# Mutating a minibinder against AseR

The target is the bacterial HTH-type transcriptional repressor AseR.

Target sequence: MGDTEKLARIFKALSVETRVRMIELLKRRPFCVNALARALEITPAAVSQHLRVLRGADIVKADKQGYYVHYQVKEETLADWNRTAKSLLEMNE

Starting binder sequence: SRITREEIRELARIDREFLEIAREIAAEEGIEGFDDDDDDDDDAGDRILNRAFLIAIRRQSSEETRTLLRIVIRLSEPQ

Predicted starting complex, target first:
């Protein structure tokens, strides 16, 4: 995947404030859908829609623990985002 | 949270511009029923969203692009 396609997926994931806040929460600890909905003050359905976008961007992963699914950030993807953005910033300076 | 309100406004501005461009592309190509929440497996929808994003980024100045890249860096930092 080229840097332009990576950047497009990153900006698409970050183009909505709710998704930025969701990533910030998930960086701290895992959350289930209902806990995210309460923390973000949106419906569980809206959370599920945002999680679909974040899963498509490979930034979150689902982990089943018994009856509940918890979501957490993928640390390796965050590191790749960081490296990609830094590389692009250096090229544009 | 570490991302400032001003930085969030920049992200929101890009999101609005992205949606406008995506709708323009859909109209130009005669694609009806386009929705940015589309969970369809349609490759046309993905192509439109990718094109719209590239156009939106090209509309930003070099300084605006650098600002967005710095937001990505801060969000992706550990902690």
């Amino acid at each position: 995947m080229g840097d332009t396609e990576k950047l497009a997926r990153i900006f698409k994931a970050l183009s909505v404030e709710t998704r930025v806040r969701m990533i910030e929460l998930l960086k701290r600890r895992p959350f289930c859908v209902n806990a995210l909905a309460r923390a973000l003050e949106i419906t569980p359905a809206a959370v599920s829609q945002h999680l679909r976008v974040l899963r498509g961007a490979d930034i979150v992963k689902a982990d089943k623990q018994g009856y509940y699914v918890h979501y957490q950030v993928k640390e390796e993807t965050l590191a790749d985002w960081n490296r990609t953005a830094k590389s692009l910033l250096e090229m544009n300076e | 949270s570490r991302i400032t309100r001003e930085e969030i406004r920049e992200l929101a501005r890009i999101d609005r511009e992205f949606l406008e461009i995506a709708r323009e592309i859909a109209a130009e190509e005669g694609i009806e029923g386009f929705d940015d929440d589309d969970d369809d497996d349609d490759d046309a929808g993905d192509r439109i969203l990718n094109r719209a994003f590239l156009i939106a980024i090209r509309r930003q100045s070099s300084e605006e692009t650098r600002t967005l890249l710095r937001i990505v860096i801060r969000l992706s930092e550990p902690q």

Every structure and binding effect described here is predicted by computation, not measured.

Step 1. Q: Do the binder mutations L11I, D39Q and L69N together raise, lower or preserve predicted binding? A: They lower it sharply, so the starting design remains the parent, the best design so far. In the parent, binder Leu11 rests on target Leu14, binder Asp39 has no steady partner, and binder Leu69 sits among target Leu7, Ala85, Leu88 and Leu89. The variant cannot be placed reliably on the target, so its contacts cannot show which mutation is responsible.

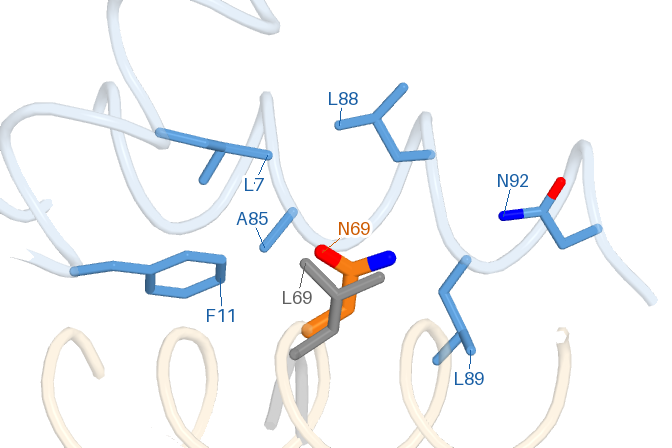
L69N near target Leu7, Ala85, Leu88 and Leu89, with the old side chain gray, the new one orange and target residues blue. Dashes in these pictures mark polar contacts in a single prediction; only those that persist from model to model count as bonds in the text.

Step 2. Q: Does S76I sacrifice predicted binding strength? A: Yes, and the parent stays. Binder Ser76, in helix 3, touches target Leu78 and hydrogen-bonds to target Asn82. Isoleucine also reaches target Trp81 but has no hydroxyl for that bond, and binder Ile73 and Glu77 lose their bonds to the same asparagine. The extra nonpolar contact apparently cannot repay the polar losses.

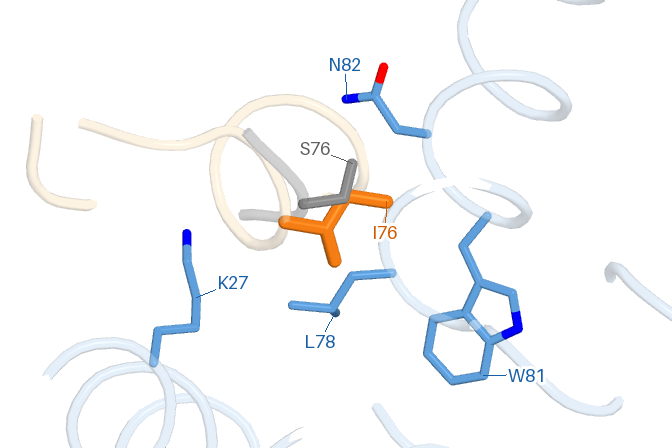
S76I with target Leu78, Trp81 and Asn82.

Step 3. Q: Would the I8F variant be preferred over the parent? A: No; neither is predicted to bind better, so the parent stays. Binder Ile8, in helix 1, lies against target Glu17. The larger phenylalanine also reaches target Val20, but the added bulk brings no evident benefit.

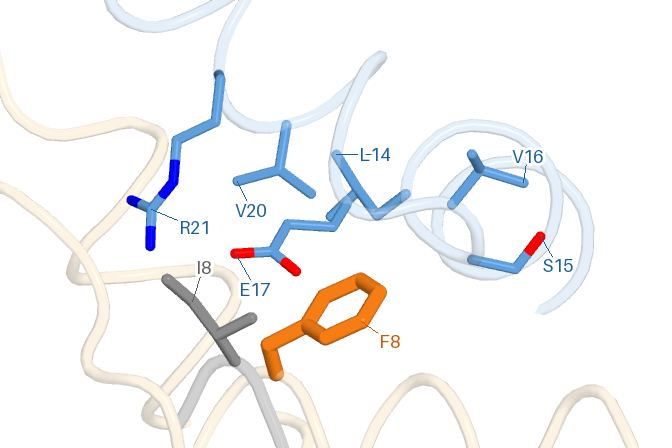
I8F with target Glu17 and Val20.

Step 4. Q: Does D15R raise, lower or preserve predicted binding? A: It raises it, and this variant becomes the parent. Binder Asp15, in helix 1, contacts target Ser15, while arginine extends to target Phe11 as well. Binder Phe18 also gains that ring, and target Lys12 gains a salt bridge with binder Asp46 and contact with binder Leu49. Binder Leu11 and Val72 lose touch with target Leu14 and Phe11, respectively. Removing an acid near the target's positive Lys12 and Arg19 may matter more than adding arginine itself.

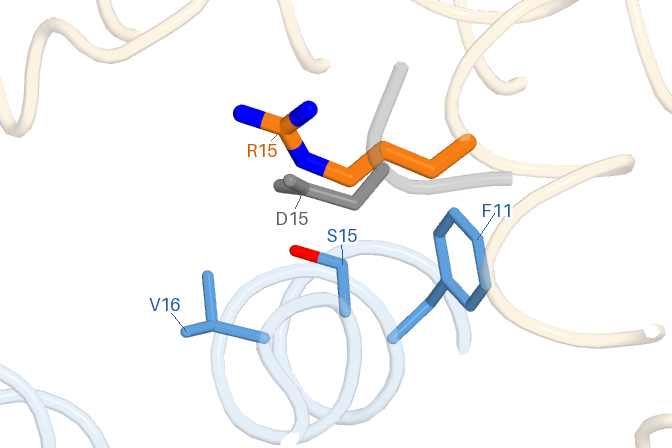
D15R with target Phe11, Ser15 and Val16.

Step 5. Q: Does R2L sacrifice binding strength? A: No, predicted strength is preserved, and the parent stays. Binder Arg2, in the opening loop, only grazes target Glu24 in this model. Leucine makes fuller contact but cannot complement the glutamate's charge, so the two effects may cancel.

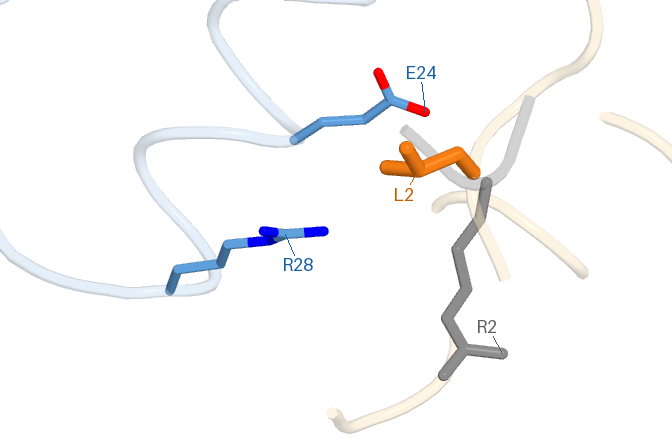
R2L with target Glu24 and Arg28.

Step 6. Q: Would the R15W variant be preferred over the parent? A: No; predicted binding is about equal, and arginine stays. Tryptophan keeps the contacts with target Phe11 and Ser15 and adds target Lys12, while binder Ser76 gains target Trp81. However, the lysine loses its salt bridge with binder Asp46 and its contact with binder Leu49. This looks like an even trade, and suggests that position 15 need not be positive.

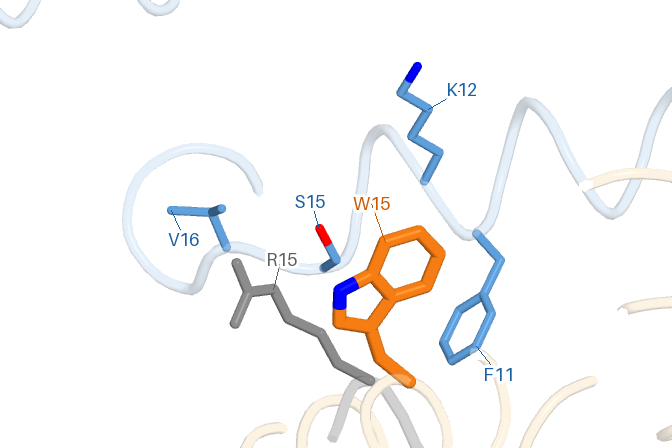
R15W with target Phe11, Lys12 and Ser15.

Step 7. Q: Do L11K, R70Q and I73W raise, lower or preserve predicted binding? A: They lower it greatly and are dropped. In the parent, binder Leu11 meets target Phe11, binder Arg70 brushes target Leu89, and binder Ile73 lies against target Ala85 and Lys86. No dependable arrangement emerges for the variant. A charge beside the phenyl ring or crowding by tryptophan could be responsible, but neither is tested alone.

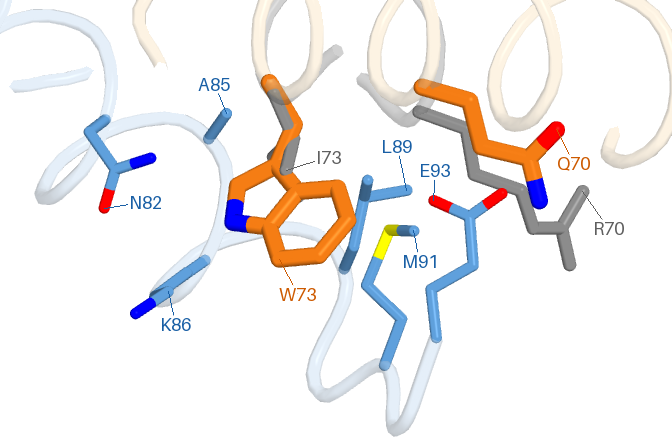
I73W and R70Q with target Asn82, Ala85, Lys86 and Leu89.

Step 8. Q: Do I3R and Q79S sacrifice predicted binding strength? A: Yes, and the parent stays. Binder Ile3 touches target Val20, and its backbone hydrogen-bonds to target Arg21 and Glu24; arginine holds none of these steadily. At the binder's other end, Ser79 keeps Gln79's contact with target Lys27 and adds a bond to its backbone. Contacts elsewhere shift both ways. Loosening the opening loop is the likelier cost, though the mutations are not separated.

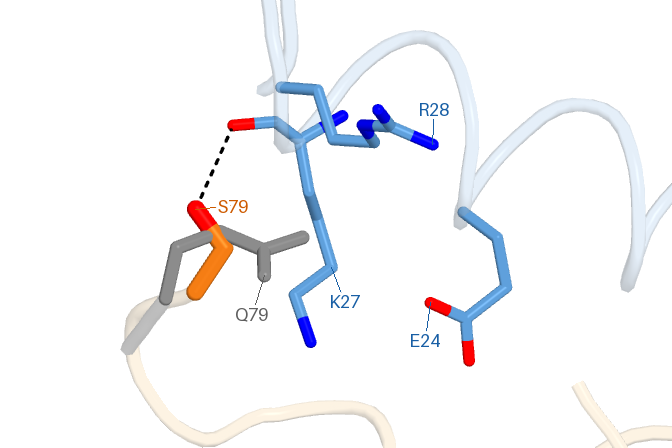
Q79S with target Glu24, Lys27 and Arg28.

Step 9. Q: Would a variant with L49W and L69M be preferred over the parent? A: No; neither design is predicted to bind better, so the parent stays. In binder helix 2, Trp49 keeps leucine's contact with target Lys12, reaches target Phe11 and hydrogen-bonds to the backbone of target Ala8. Binder Met69 meets the same nonpolar patch as leucine. Binder Arg15 loses target Phe11, which may offset the gains.

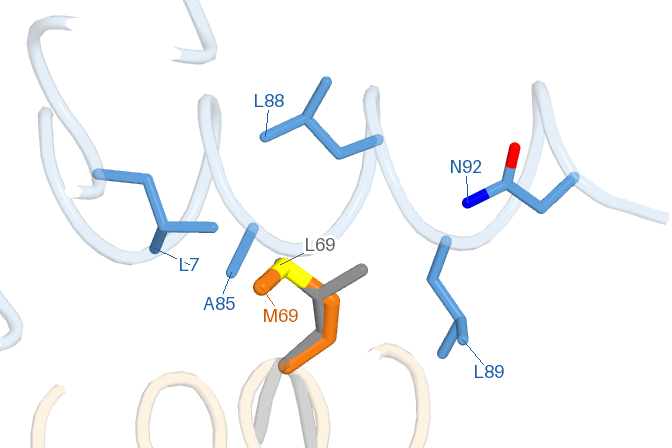
L69M with target Leu7, Ala85, Leu88 and Leu89.

Step 10. Q: Do I8Y, V72R and I73Y raise, lower or preserve predicted binding? A: They lower it steeply and are dropped. In the parent, binder Ile8 meets target Glu17 and Val20, binder Val72 nestles against target Ile10, Trp81 and Ala85, and binder Ile73 meets target Ala85 and Lys86. The variant's placement is uncertain. A long, charged arginine in valine's nonpolar site is a plausible cause, but either tyrosine may contribute.

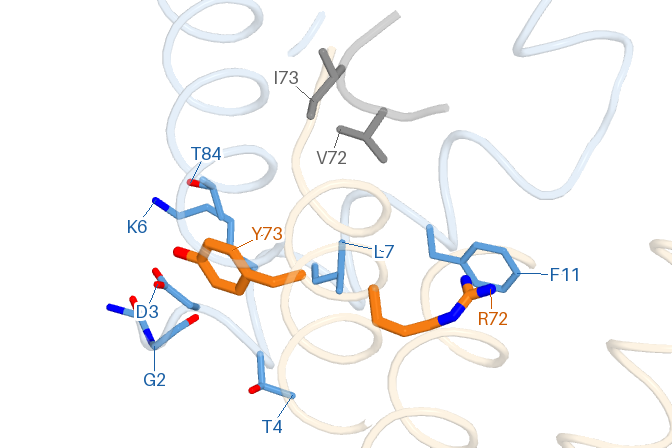
I73Y and V72R, laid onto the parent's pose, with target residues including Thr4, Leu7, Phe11 and Thr84.

Step 11. Q: Do E7D, I14A and R15S sacrifice binding strength? A: No, predicted strength is about the same, and the parent stays. Neither acid at binder position 7 has a steady partner, and Ala14 loses isoleucine's contact with target Phe11. Binder Ser15, like arginine, touches target Phe11 and Ser15, and it bonds to the former's backbone. The binder shifts: its Ile3 lets go, while its Leu11, Phe18 and Leu19 gain target Leu14, Ala8 and Lys12, respectively, perhaps compensating.

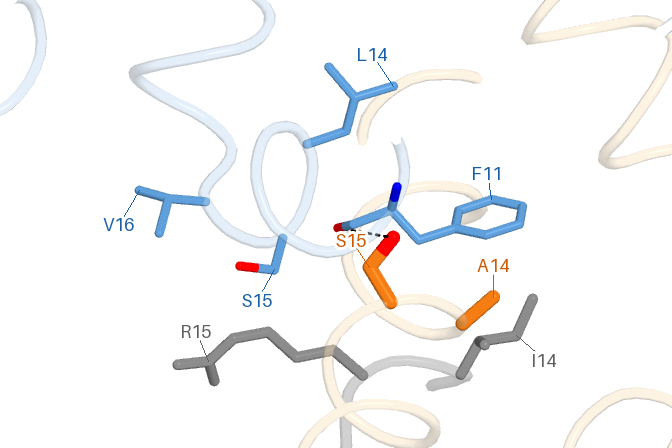
R15S and I14A with target Phe11, Leu14 and Ser15.

Step 12. Q: Would a variant with F18K and L75R be preferred over the parent? A: No, the parent is predicted to bind far better and stays. Binder Phe18 leans on target Phe11, while binder Leu75 meets target Leu14 and Ile23 and bonds through its backbone to target Lys27. The variant yields no trustworthy complex. Both mutations bring charge to nonpolar surfaces, which probably hurts, though their shares are unknown.

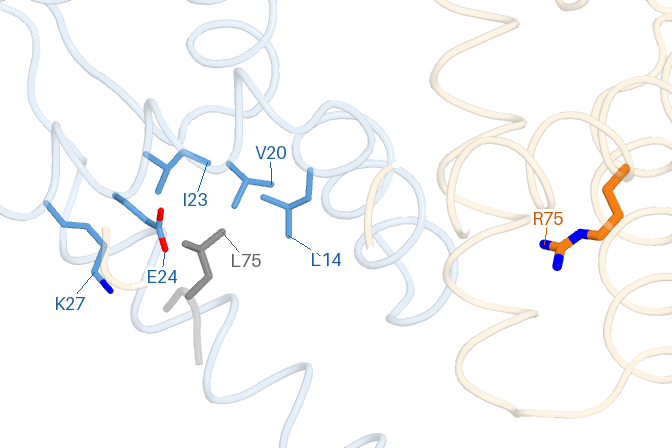
L75R, laid onto the parent's pose, with target Leu14, Val20, Ile23 and Lys27.

Step 13. Q: Do I8L, N50I and S76T raise, lower or preserve predicted binding? A: They raise it, and all three enter the parent. Binder Leu8 keeps isoleucine's contacts with target Glu17 and Val20. Binder Ile50 settles against target Ala8 and Arg9, which asparagine only skims. Binder Thr76 retains the hydrogen bond to target Asn82 and, with an extra methyl group, also reaches target Trp81. Added packing with that bond intact may explain the gain, but no mutation can be credited alone.

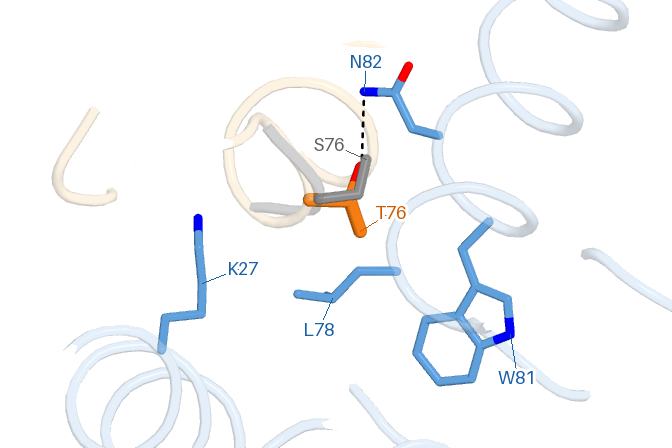
S76T with target Leu78, Trp81 and Asn82.

Step 14. Q: Does T76D sacrifice predicted binding strength? A: Yes, heavily, so threonine stays. Aspartate loses the hydrogen bond to target Asn82 and the contact with target Trp81, and it puts a negative charge near target Glu75. Salt bridges from binder Arg2 to target Glu24 and binder Asp38 to target Arg19 also disappear. Repulsion on top of the lost hydroxyl probably explains the size of the drop.

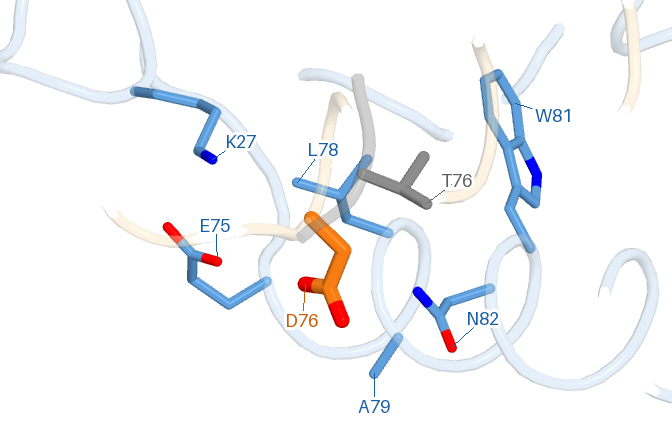
T76D with target Glu75, Leu78, Trp81 and Asn82.

Step 15. Q: Would a variant with I50D and L69S be preferred over the parent? A: Yes, it is predicted to bind far better and becomes the parent. Binder Asp50 trades contact with target Ala8 and Arg9 for a salt bridge with target Lys12. Binder Ser69 keeps target Ala85 and Leu89 but gives up target Leu7 and Leu88. Binder Ile57 now covers target Leu7 and Ala8, and binder Arg58 pairs with target Glu5, although some contacts go, including binder Glu77's bond to target Asn82. Better charge pairing and repacking of helix 2 may drive the gain; neither mutation is isolated.

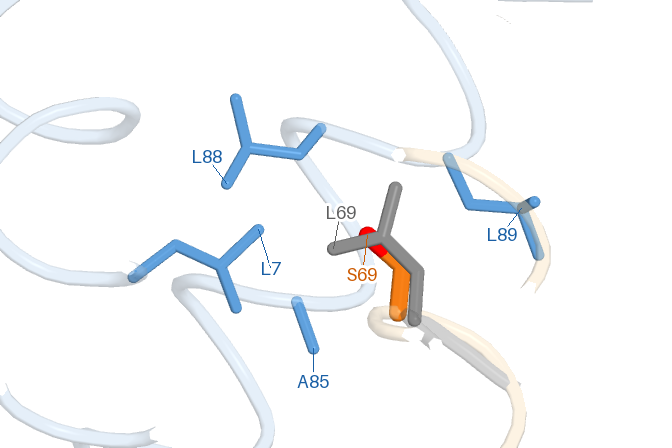
L69S with target Leu7, Ala85, Leu88 and Leu89.

Step 16. Q: Does L75I raise, lower or preserve predicted binding? A: It preserves it, and the parent stays. Isoleucine keeps target Leu14 and Val20 and the backbone bond to target Lys27, but loses target Ile23 and Glu24. Binder Arg2 sheds both a salt bridge and a like-charge neighbor. Either branched nonpolar side chain seems adequate at this end of helix 3.

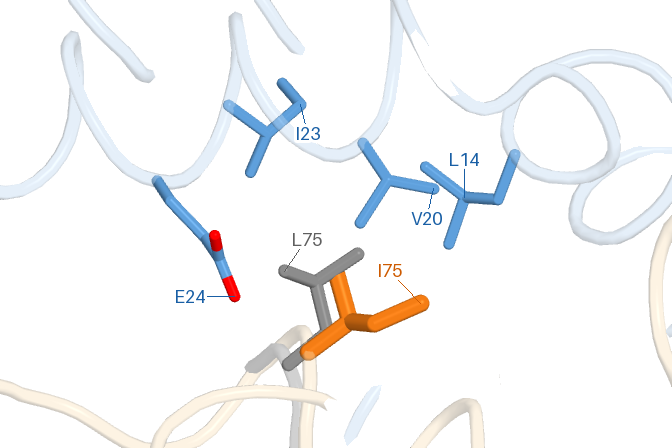
L75I with target Leu14, Val20, Ile23 and Glu24.

Step 17. Q: Does L49K sacrifice predicted binding strength? A: Yes, and leucine stays. Binder Leu49 lies along target Lys12, whereas the new lysine scarcely reaches it, and binder Leu68 loses target Leu7. The target lysine's hydrocarbon stem probably suits a nonpolar neighbor, such as leucine or tryptophan, better than another positive charge.

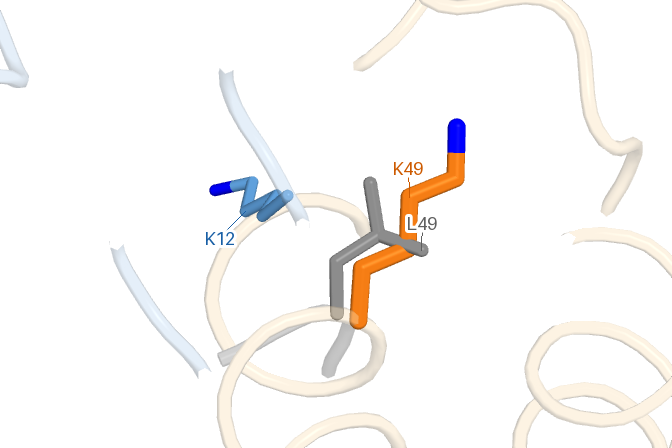
L49K with target Lys12.

Step 18. Q: Would a variant with R2P, D46S and T65A be preferred over the parent? A: No, the parent is predicted to bind better and stays. Binder Pro2 loses arginine's salt bridge with target Glu24. Binder Ser46 offers target Lys12 a hydrogen bond in place of a salt bridge. Binder Ala65 keeps little of threonine's contact with target Asn92, which also loses its bond to binder Ser62. Any of these losses could contribute.

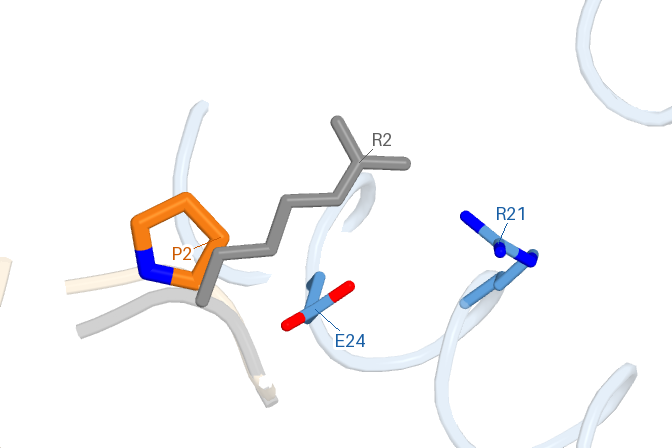
R2P with target Arg21 and Glu24.

The best design overall comes from step 15 and is predicted to bind far better than the start, with a confidently modelled interface. Relative to the start, it carries I8L, D15R, N50D, L69S and S76T.

Final binder sequence: SRITREELRELARIRREFLEIAREIAAEEGIEGFDDDDDDDDDAGDRILDRAFLIAIRRQSSEETRTLSRIVIRLTEPQ

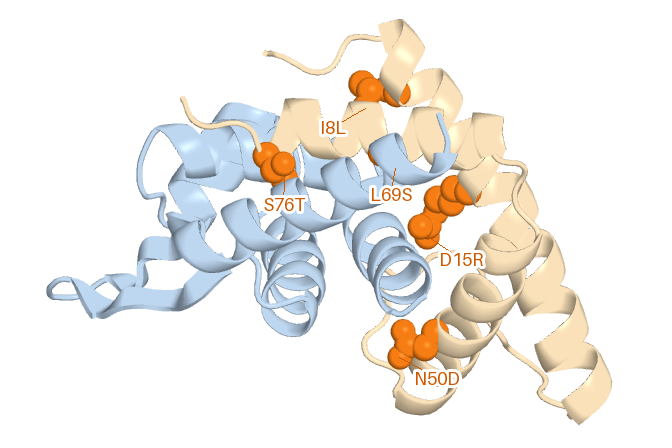
The final complex, with the target pale blue, the binder pale orange and side chains that differ from the start as orange spheres.

Against AseR, the predictions favor a nonpolar center. Binder Leu11, Phe18, Phe53 and Leu68 surround target Phe11, while binder Val72, Ile73 and Leu75 cover the surface that includes target Ile10, Leu14 and Ala85. Binder Ile3 appears to secure the opening loop at target Val20. Position 69 need not be large or nonpolar, since serine serves there alongside binder Asp50.

Around that center, the predictions favor matched polar groups. Binder position 76 suits a small hydroxyl side chain that bonds to target Asn82. Target Lys12 is best met by acids at binder positions 46 and 50 with a nonpolar residue at 49, and target Glu5 and Glu24 pair with binder arginines. Binder position 15 accepts arginine, tryptophan or, in combination with other mutations, serine.

The predictions disfavor aspartate at binder position 15 or 76, isoleucine at 76 and lysine at 49. Positive charges at 3, 11, 18, 72 and 75 and large aromatics at 73 also look risky, though that evidence comes only from combined mutations. Extra bulk at 8 or 49 adds contacts without an evident gain in predicted binding.